# Tuning a minibinder against a bacterial cyanate lyase protein

The starting design is a 76-residue helical minibinder, modelled against a bacterial cyanate lyase protein.

Target sequence: MIHYEDLTVGDTVELGPTSASAEEMIAFAKRYDPQPFHLSDEGAADTYFGRLAASGWHTAALTMRLMMTGRDEPLASLGSPGFENLRWRKPVYPDDQLTALVTVASKRLSESRPEMGLVQFEIETRNQDGVVVMSFVSTSMMARREPG

Starting binder: SNMIPETEAELDAYADMAWEATFGGSKVDKEEFKKQFKEAYRQFLKQQKANGGDPKDPIAFMIFQMKFHAQFAAQQ

The two are predicted to dock like this:
Amino acid sequence: MIHYEDLTVGDTVELGPTSASAEEMIAFAKRYDPQPFHLSDEGAADTYFGRLAASGWHTAALTMRLMMTGRDEPLASLGSPGFENLRWRKPVYPDDQLTALVTVASKRLSESRPEMGLVQFEIETRNQDGVVVMSFVSTSMMARREPG
Amino acid sequence: SNMIPETEAELDAYADMAWEATFGGSKVDKEEFKKQFKEAYRQFLKQQKANGGDPKDPIAFMIFQMKFHAQFAAQQ
């Protein structure tokens, strides 16, 4: 596993690609974000999206999967409280090929928990044309290899 | 390896770590944050069970956390 000490500020990795089909986008939206423009082409036709588009939460879930499984070995993550400065910048359509560019922006030891460090990641999710479709900062609560 | 809390002790520890990761060094009241987070999490678990959802679904947990943080921040 990759522990707090194994990460260096400025480290950058590109993860992916991944994609979702129309059927997967509809299934996700029915469960988590059932807006008409995420459920059918007809529901999206008169909207900014124009045709069926992924929920932004689906794009976030796909990016999280890349962050969790896209490395050769997993991060020793204790969790993350969420995404800071989350922006859905462009629509994501069925079969778009998404990658995540992940940069270690900062590290700090926990003041209250000697077994834990905090690692701030800056993330850009990009489509097959290199367009940033989503961006955010994630603070991961990471296990230390040897606390103390 | 996602640390989705399963016990009250784990939930308390998670809420503590989440406060530090989000609001450490700020004037945001830690005990009020933890109280509200734990109450919201228990309701999330009830809703997952009622809908036949997996209480350890990492996507559902991510969405729960994002919604909680937005609501909590709006109160501050």

Binder helix 3 lays I59, M62, I63 and M66 against a hydrophobic patch that includes target F28, Y32, W57 and F83. Helix 1 lies across target P81 and M141 and reaches toward target S110 through R113.

All structures and binding outcomes here come from computation, and none is measured. Every change is in the binder, and each mutant is compared with its parent, the best design so far.

## 1. A21I and M62Y

A21 in helix 1 rests against target P81 and M141, while M62 in helix 3 contacts target A60, A61, M64 and F83. Together, the changes probably leave the binder holding the target far less tightly. The mutant has no reliable modelled placement. Both side chains grow, so crowding is plausible, but neither can be singled out.

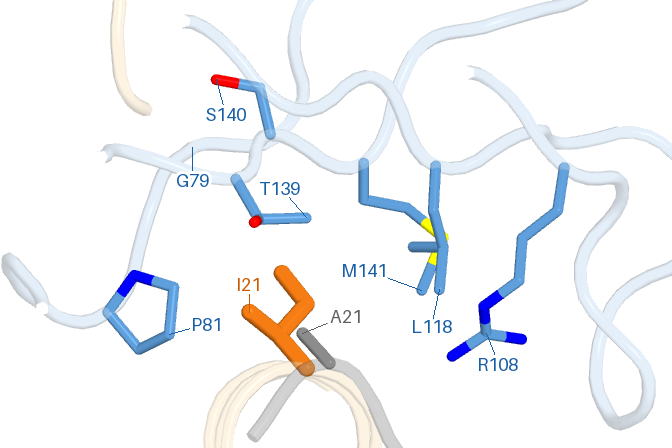
A21I near target P81, T139 and M141, with the old side chain gray, the new one orange and target residues blue. Throughout, dashed lines are the polar contacts of just the one model drawn; the text follows the consensus of the predictions, so the two can differ.

## 2. A21D and I59Y

A21 changes again, along with I59, which nestles against target F28, Y32 and A61. Relative to the parent, the pair makes the predicted interaction much weaker. The docking becomes uncertain. Burying a carboxylate beside nonpolar residues could be costly, as could forcing a tyrosine into an isoleucine's space.

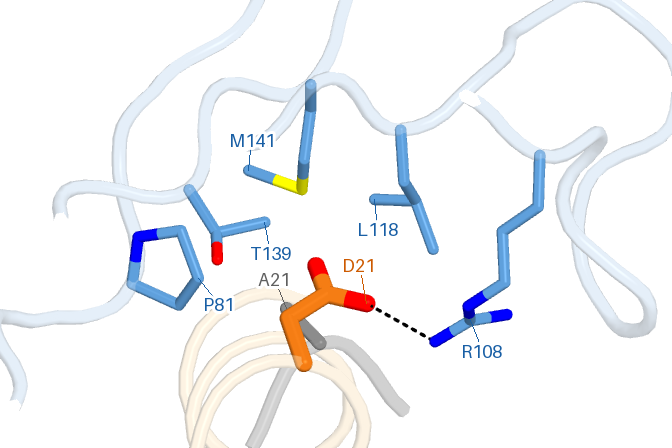
A21D with target P81, T139 and M141.

## 3. H69F

H69 in helix 3 leans on target P81 and hydrogen-bonds to its backbone. The prediction for H69F: essentially no change in binding. Phenylalanine keeps the P81 contact without the hydrogen bond, suggesting that another flat ring can substitute. The parent stays.

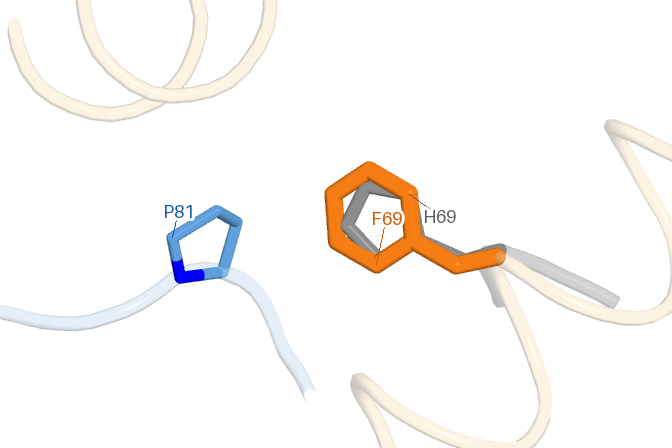
H69F beside target P81.

## 4. S26T

S26 is a loop residue with no lasting target contact. With S26T, modelled target engagement is comparable to the parent's. Threonine makes no consistent contact either, so its extra methyl presumably has little to act on. The change is not kept.

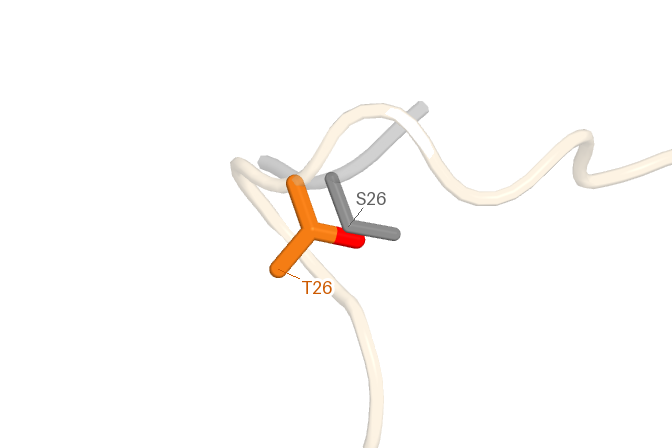
S26T, with no target residue close enough to draw.

## 5. I63K

I63 in helix 3 sits against target Y32 and W57. I63K probably leaves the binder gripping far less tightly. No dependable binding arrangement emerges. Isoleucine likely fits these aromatic rings well, whereas lysine is flexible and carries a charge that is costly to shield from water.

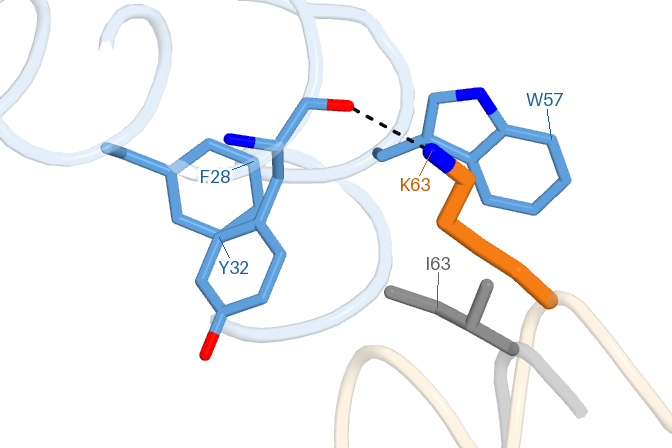
I63K with target F28, Y32 and W57.

## 6. D57G and I63E

Binder D57, in the loop before helix 3, hydrogen-bonds to target Y32, which I63 also touches. The predicted interaction is much weaker than the parent's, and the binder cannot be placed with confidence. Glutamate may suit the aromatic patch as poorly as lysine does, but glycine also removes a hydrogen-bonding side chain and could loosen the loop.

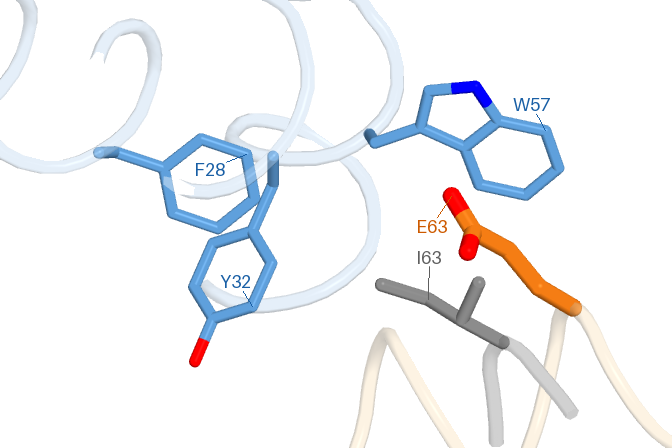
I63E with target F28, Y32 and W57.

## 7. A18F

A18 in helix 1 only grazes target P81 and M141. The prediction for A18F: a worse binder. Its position on the target is uncertain. A light contact need not mean an empty pocket, and the ring may push helix 1 away.

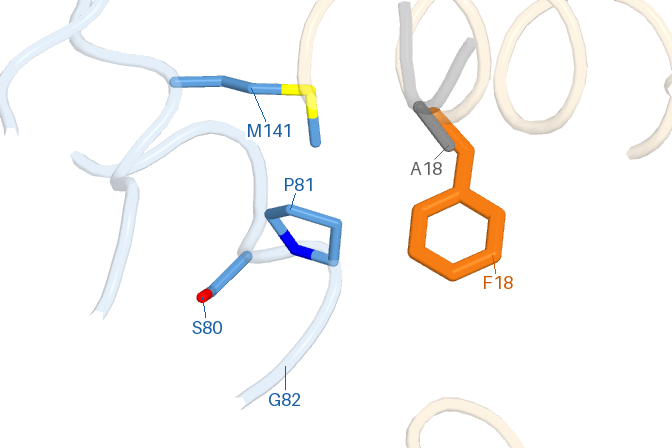
A18F near target S80, P81, G82 and M141.

## 8. A18Q and I59E

These changes replace A18, at the edge of target P81, and I59, against target F28, Y32 and A61. Computed target engagement falls far below the parent's, with no trustworthy docking. Glutamine may crowd its site, and glutamate brings charge into a hydrophobic patch. Their effects cannot be separated, and the starting design remains the parent.

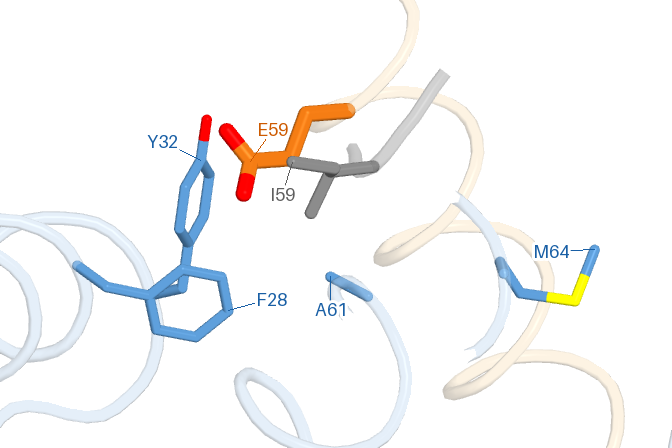
I59E with target F28, Y32, A61 and M64.

## 9. D16E and S26T

D16 in helix 1 forms a salt bridge with target R113, while S26 has no regular partner. This pair probably leaves the binder holding the target much more tightly, and both changes carry forward.

Neither new residue makes a steady target contact, so the salt bridge is gone. Elsewhere, binder Y14 and A18 settle against target P81, and binder E20 meets target L118. Binder Y14, M17 and A21 lose contact with target M141, M116 and P81, respectively.

S26T alone makes no predicted difference, which points to D16E or the combination. Helix 1 may reseat, perhaps helped by glutamate's greater helix propensity, but the contacts do not clearly explain so large a gain.

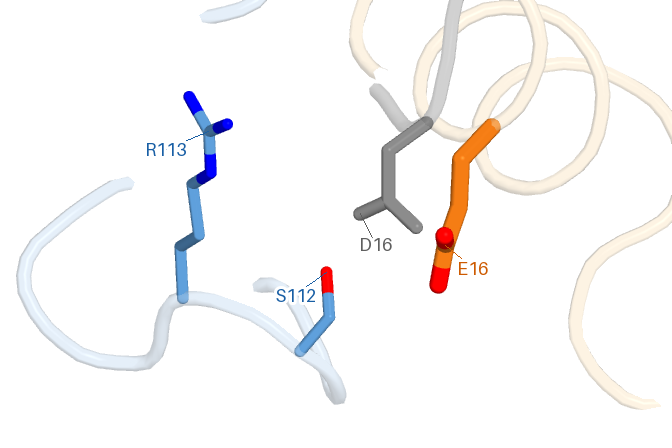
D16E near target S112 and R113.

## 10. Y14F

In the parent, Y14 in helix 1 lies against target P81. Y14F makes the predicted interaction stronger, and this mutant becomes the parent. F14 keeps that contact, binder M17 and A21 join it at P81, and binder Q65 gains a hydrogen bond to the target S80 backbone. Removing the hydroxyl may let the binder close more snugly around the proline.

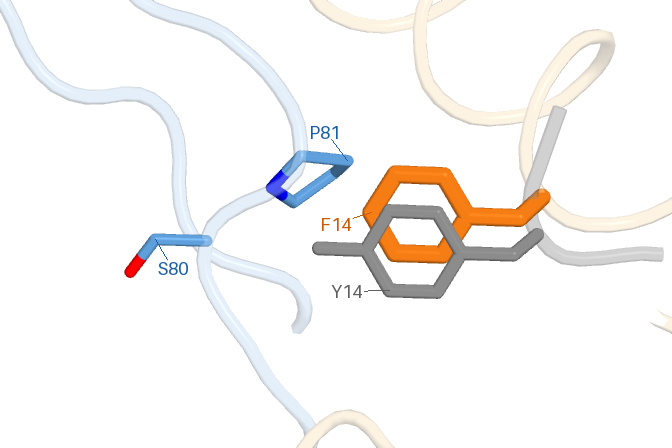
Y14F beside target S80 and P81.

## 11. G24V

G24, in the loop after helix 1, brushes target R108. The prediction for G24V: about the same binding. Valine also only skims R108, and binder E20 is no longer close to the like-charged target E111. This peripheral site seems to tolerate bulk without rewarding it, and the parent stays.

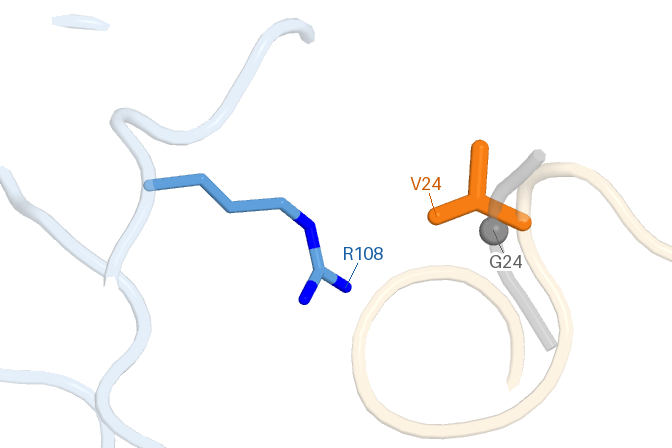
G24V near target R108.

## 12. S1P and H69N

The N-terminal S1 lightly touches target L78 and G79. H69 now rests on target F83 while bonding to the target P81 backbone. Modelled target engagement is reduced with this pair. P1 grazes only L78, and N69 keeps the F83 contact but moves its hydrogen bond to that residue's backbone. Losing the ring may matter, though the proline could also contribute.

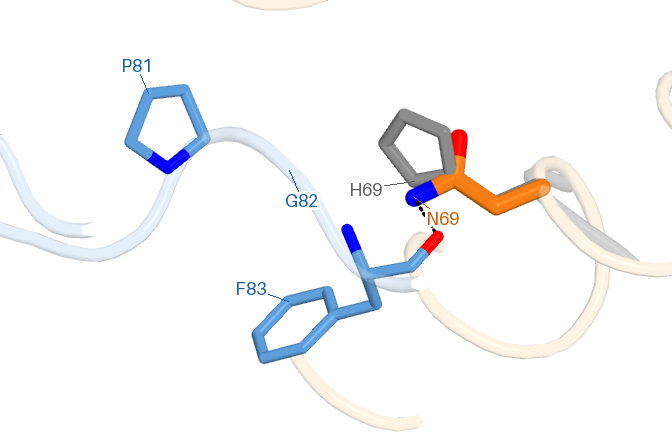
H69N with target P81, G82 and F83.

## 13. A13R and M17Q

In helix 1, A13 has no stable target contact, while M17 touches target P81, R113 and M141. The pair probably leaves the binder holding on about as tightly. Q17 retains P81 and M141 but loses R113, and binder R13 brings a like charge near that target arginine. Position 17 may tolerate a polar side chain of similar size, although offsetting effects are possible. Neither change is kept.

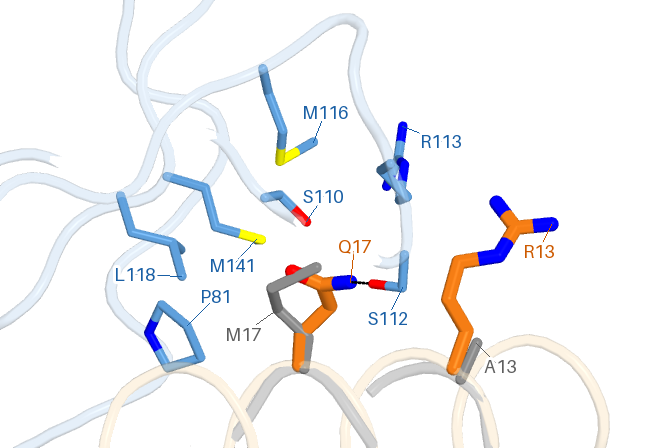
M17Q and A13R near target P81, R113, M116 and M141.

## 14. N2F and E20K

N2 has no persistent target contact. E20 in helix 1 hydrogen-bonds to target S110, S112 and the E111 backbone, and lies against target S110 and L118. Its own backbone bonds to target R108.

Relative to the parent, the predicted interaction is weaker. K20 keeps only the R108 and S112 bonds, F2 grazes target L78, and binder M17 loses target R113. The thinner hydrogen-bond network is a likely cause, though N2F may play a part.

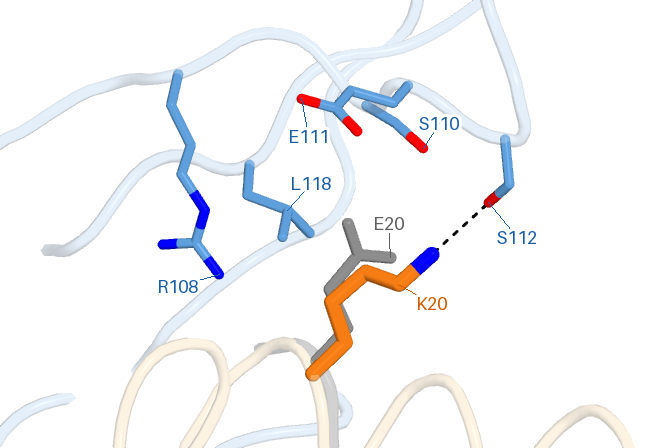
E20K with target R108, S110, E111, S112 and L118.

## 15. H69L

H69 again starts against target F83, bonded to the target P81 backbone. The prediction for H69L: a far worse binder. Leucine touches P81 but loses both original interactions. Binder T22 and Q65 lose contact with target E84 and F83, respectively, while Q65 gains a bond to the P81 backbone and binder I59 meets target A61.

Phenylalanine also lacks the hydrogen bond yet is tolerated, albeit in an earlier parent. A flat ring may therefore matter more here than hydrophobicity alone.

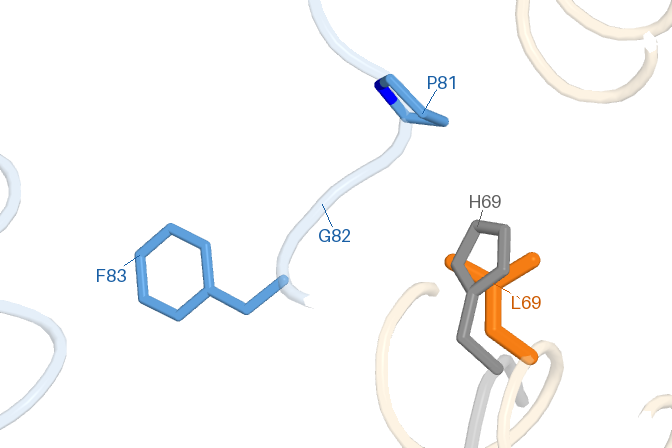
H69L with target P81, G82 and F83.

## 16. E20R

E20 bonds to the target's S110–S112 loop, despite sitting near the negative target E111. With E20R, computed target engagement is reduced. Arginine keeps the backbone bond to target R108 and the contact with target L118, which binder M17 now also touches, but loses the loop bonds. As with lysine, removing the charge repulsion apparently does not make up for losing the carboxylate's hydrogen bonds.

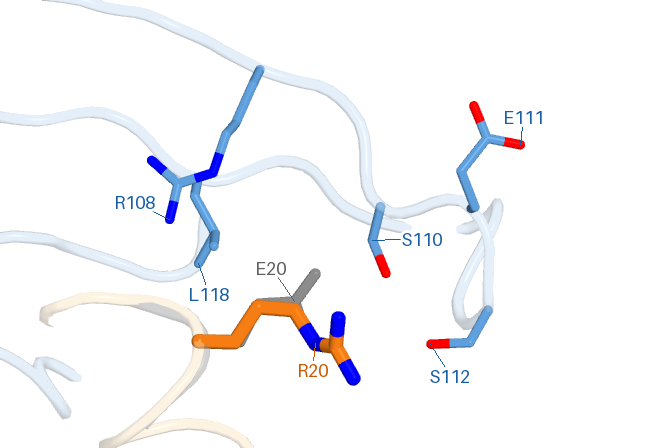
E20R with target R108, S110, E111, S112 and L118.

## 17. E20R and I63F

The same replacement of loop-binding E20 is paired with a change at I63, which lies against target Y32 and W57. The pair probably leaves the binder attached far less tightly, and no reliable placement emerges. E20R alone costs less, implicating I63F, at least in this combination. With lysine and glutamate also faring poorly, the site seems to need the right shape as well as nonpolar character.

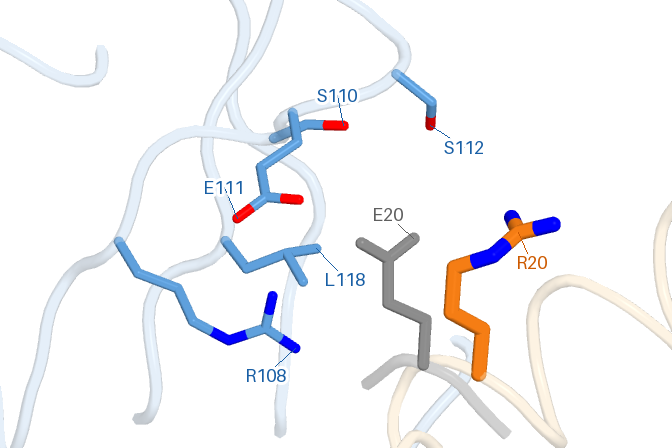
E20R, from the double mutant, with target R108, S110, E111, S112 and L118.

## What the target wants from a binder

The best design is mutant 10, which carries Y14F, D16E and S26T and is predicted to bind far better than the start.

Final binder: SNMIPETEAELDAFAEMAWEATFGGTKVDKEEFKKQFKEAYRQFLKQQKANGGDPKDPIAFMIFQMKFHAQFAAQQ

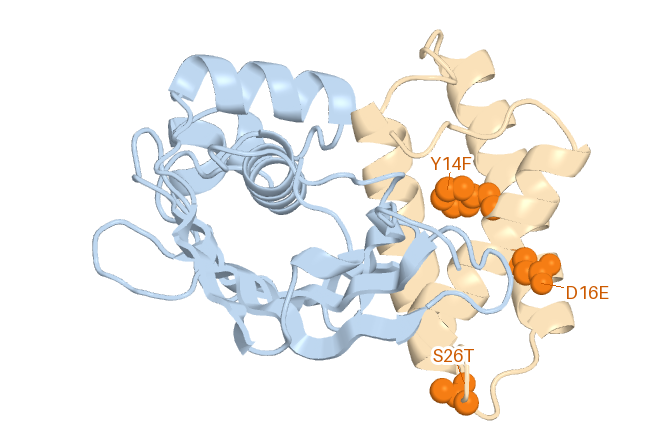
The whole final complex, with the target pale blue, the binder pale orange and side chains that differ from the start as orange spheres.

The predictions favor keeping helix 3's aliphatic face, I59, M62, I63 and M66, against the target patch around F28, Y32, W57 and F83. Every mutant putting charge or an aromatic ring on that face is predicted to bind far worse, although only I63K is tested alone and M66 is never varied. Binder D57 borders the patch, bonding to target Y32 and forming a salt bridge with target R31.

Around target P81, the models favor phenylalanine at binder position 14, small alanines at 18 and probably 21, and a flat ring such as histidine at 69. Toward the target's S110–S112 loop, they favor glutamate at 20 as a hydrogen-bond acceptor. They also prefer E16, alongside T26, even though it gives up a salt bridge.

The changes to avoid, going by these predictions, are added bulk at the snug sites, charge in the hydrophobic patch, leucine at 69 and a positive side chain at 20.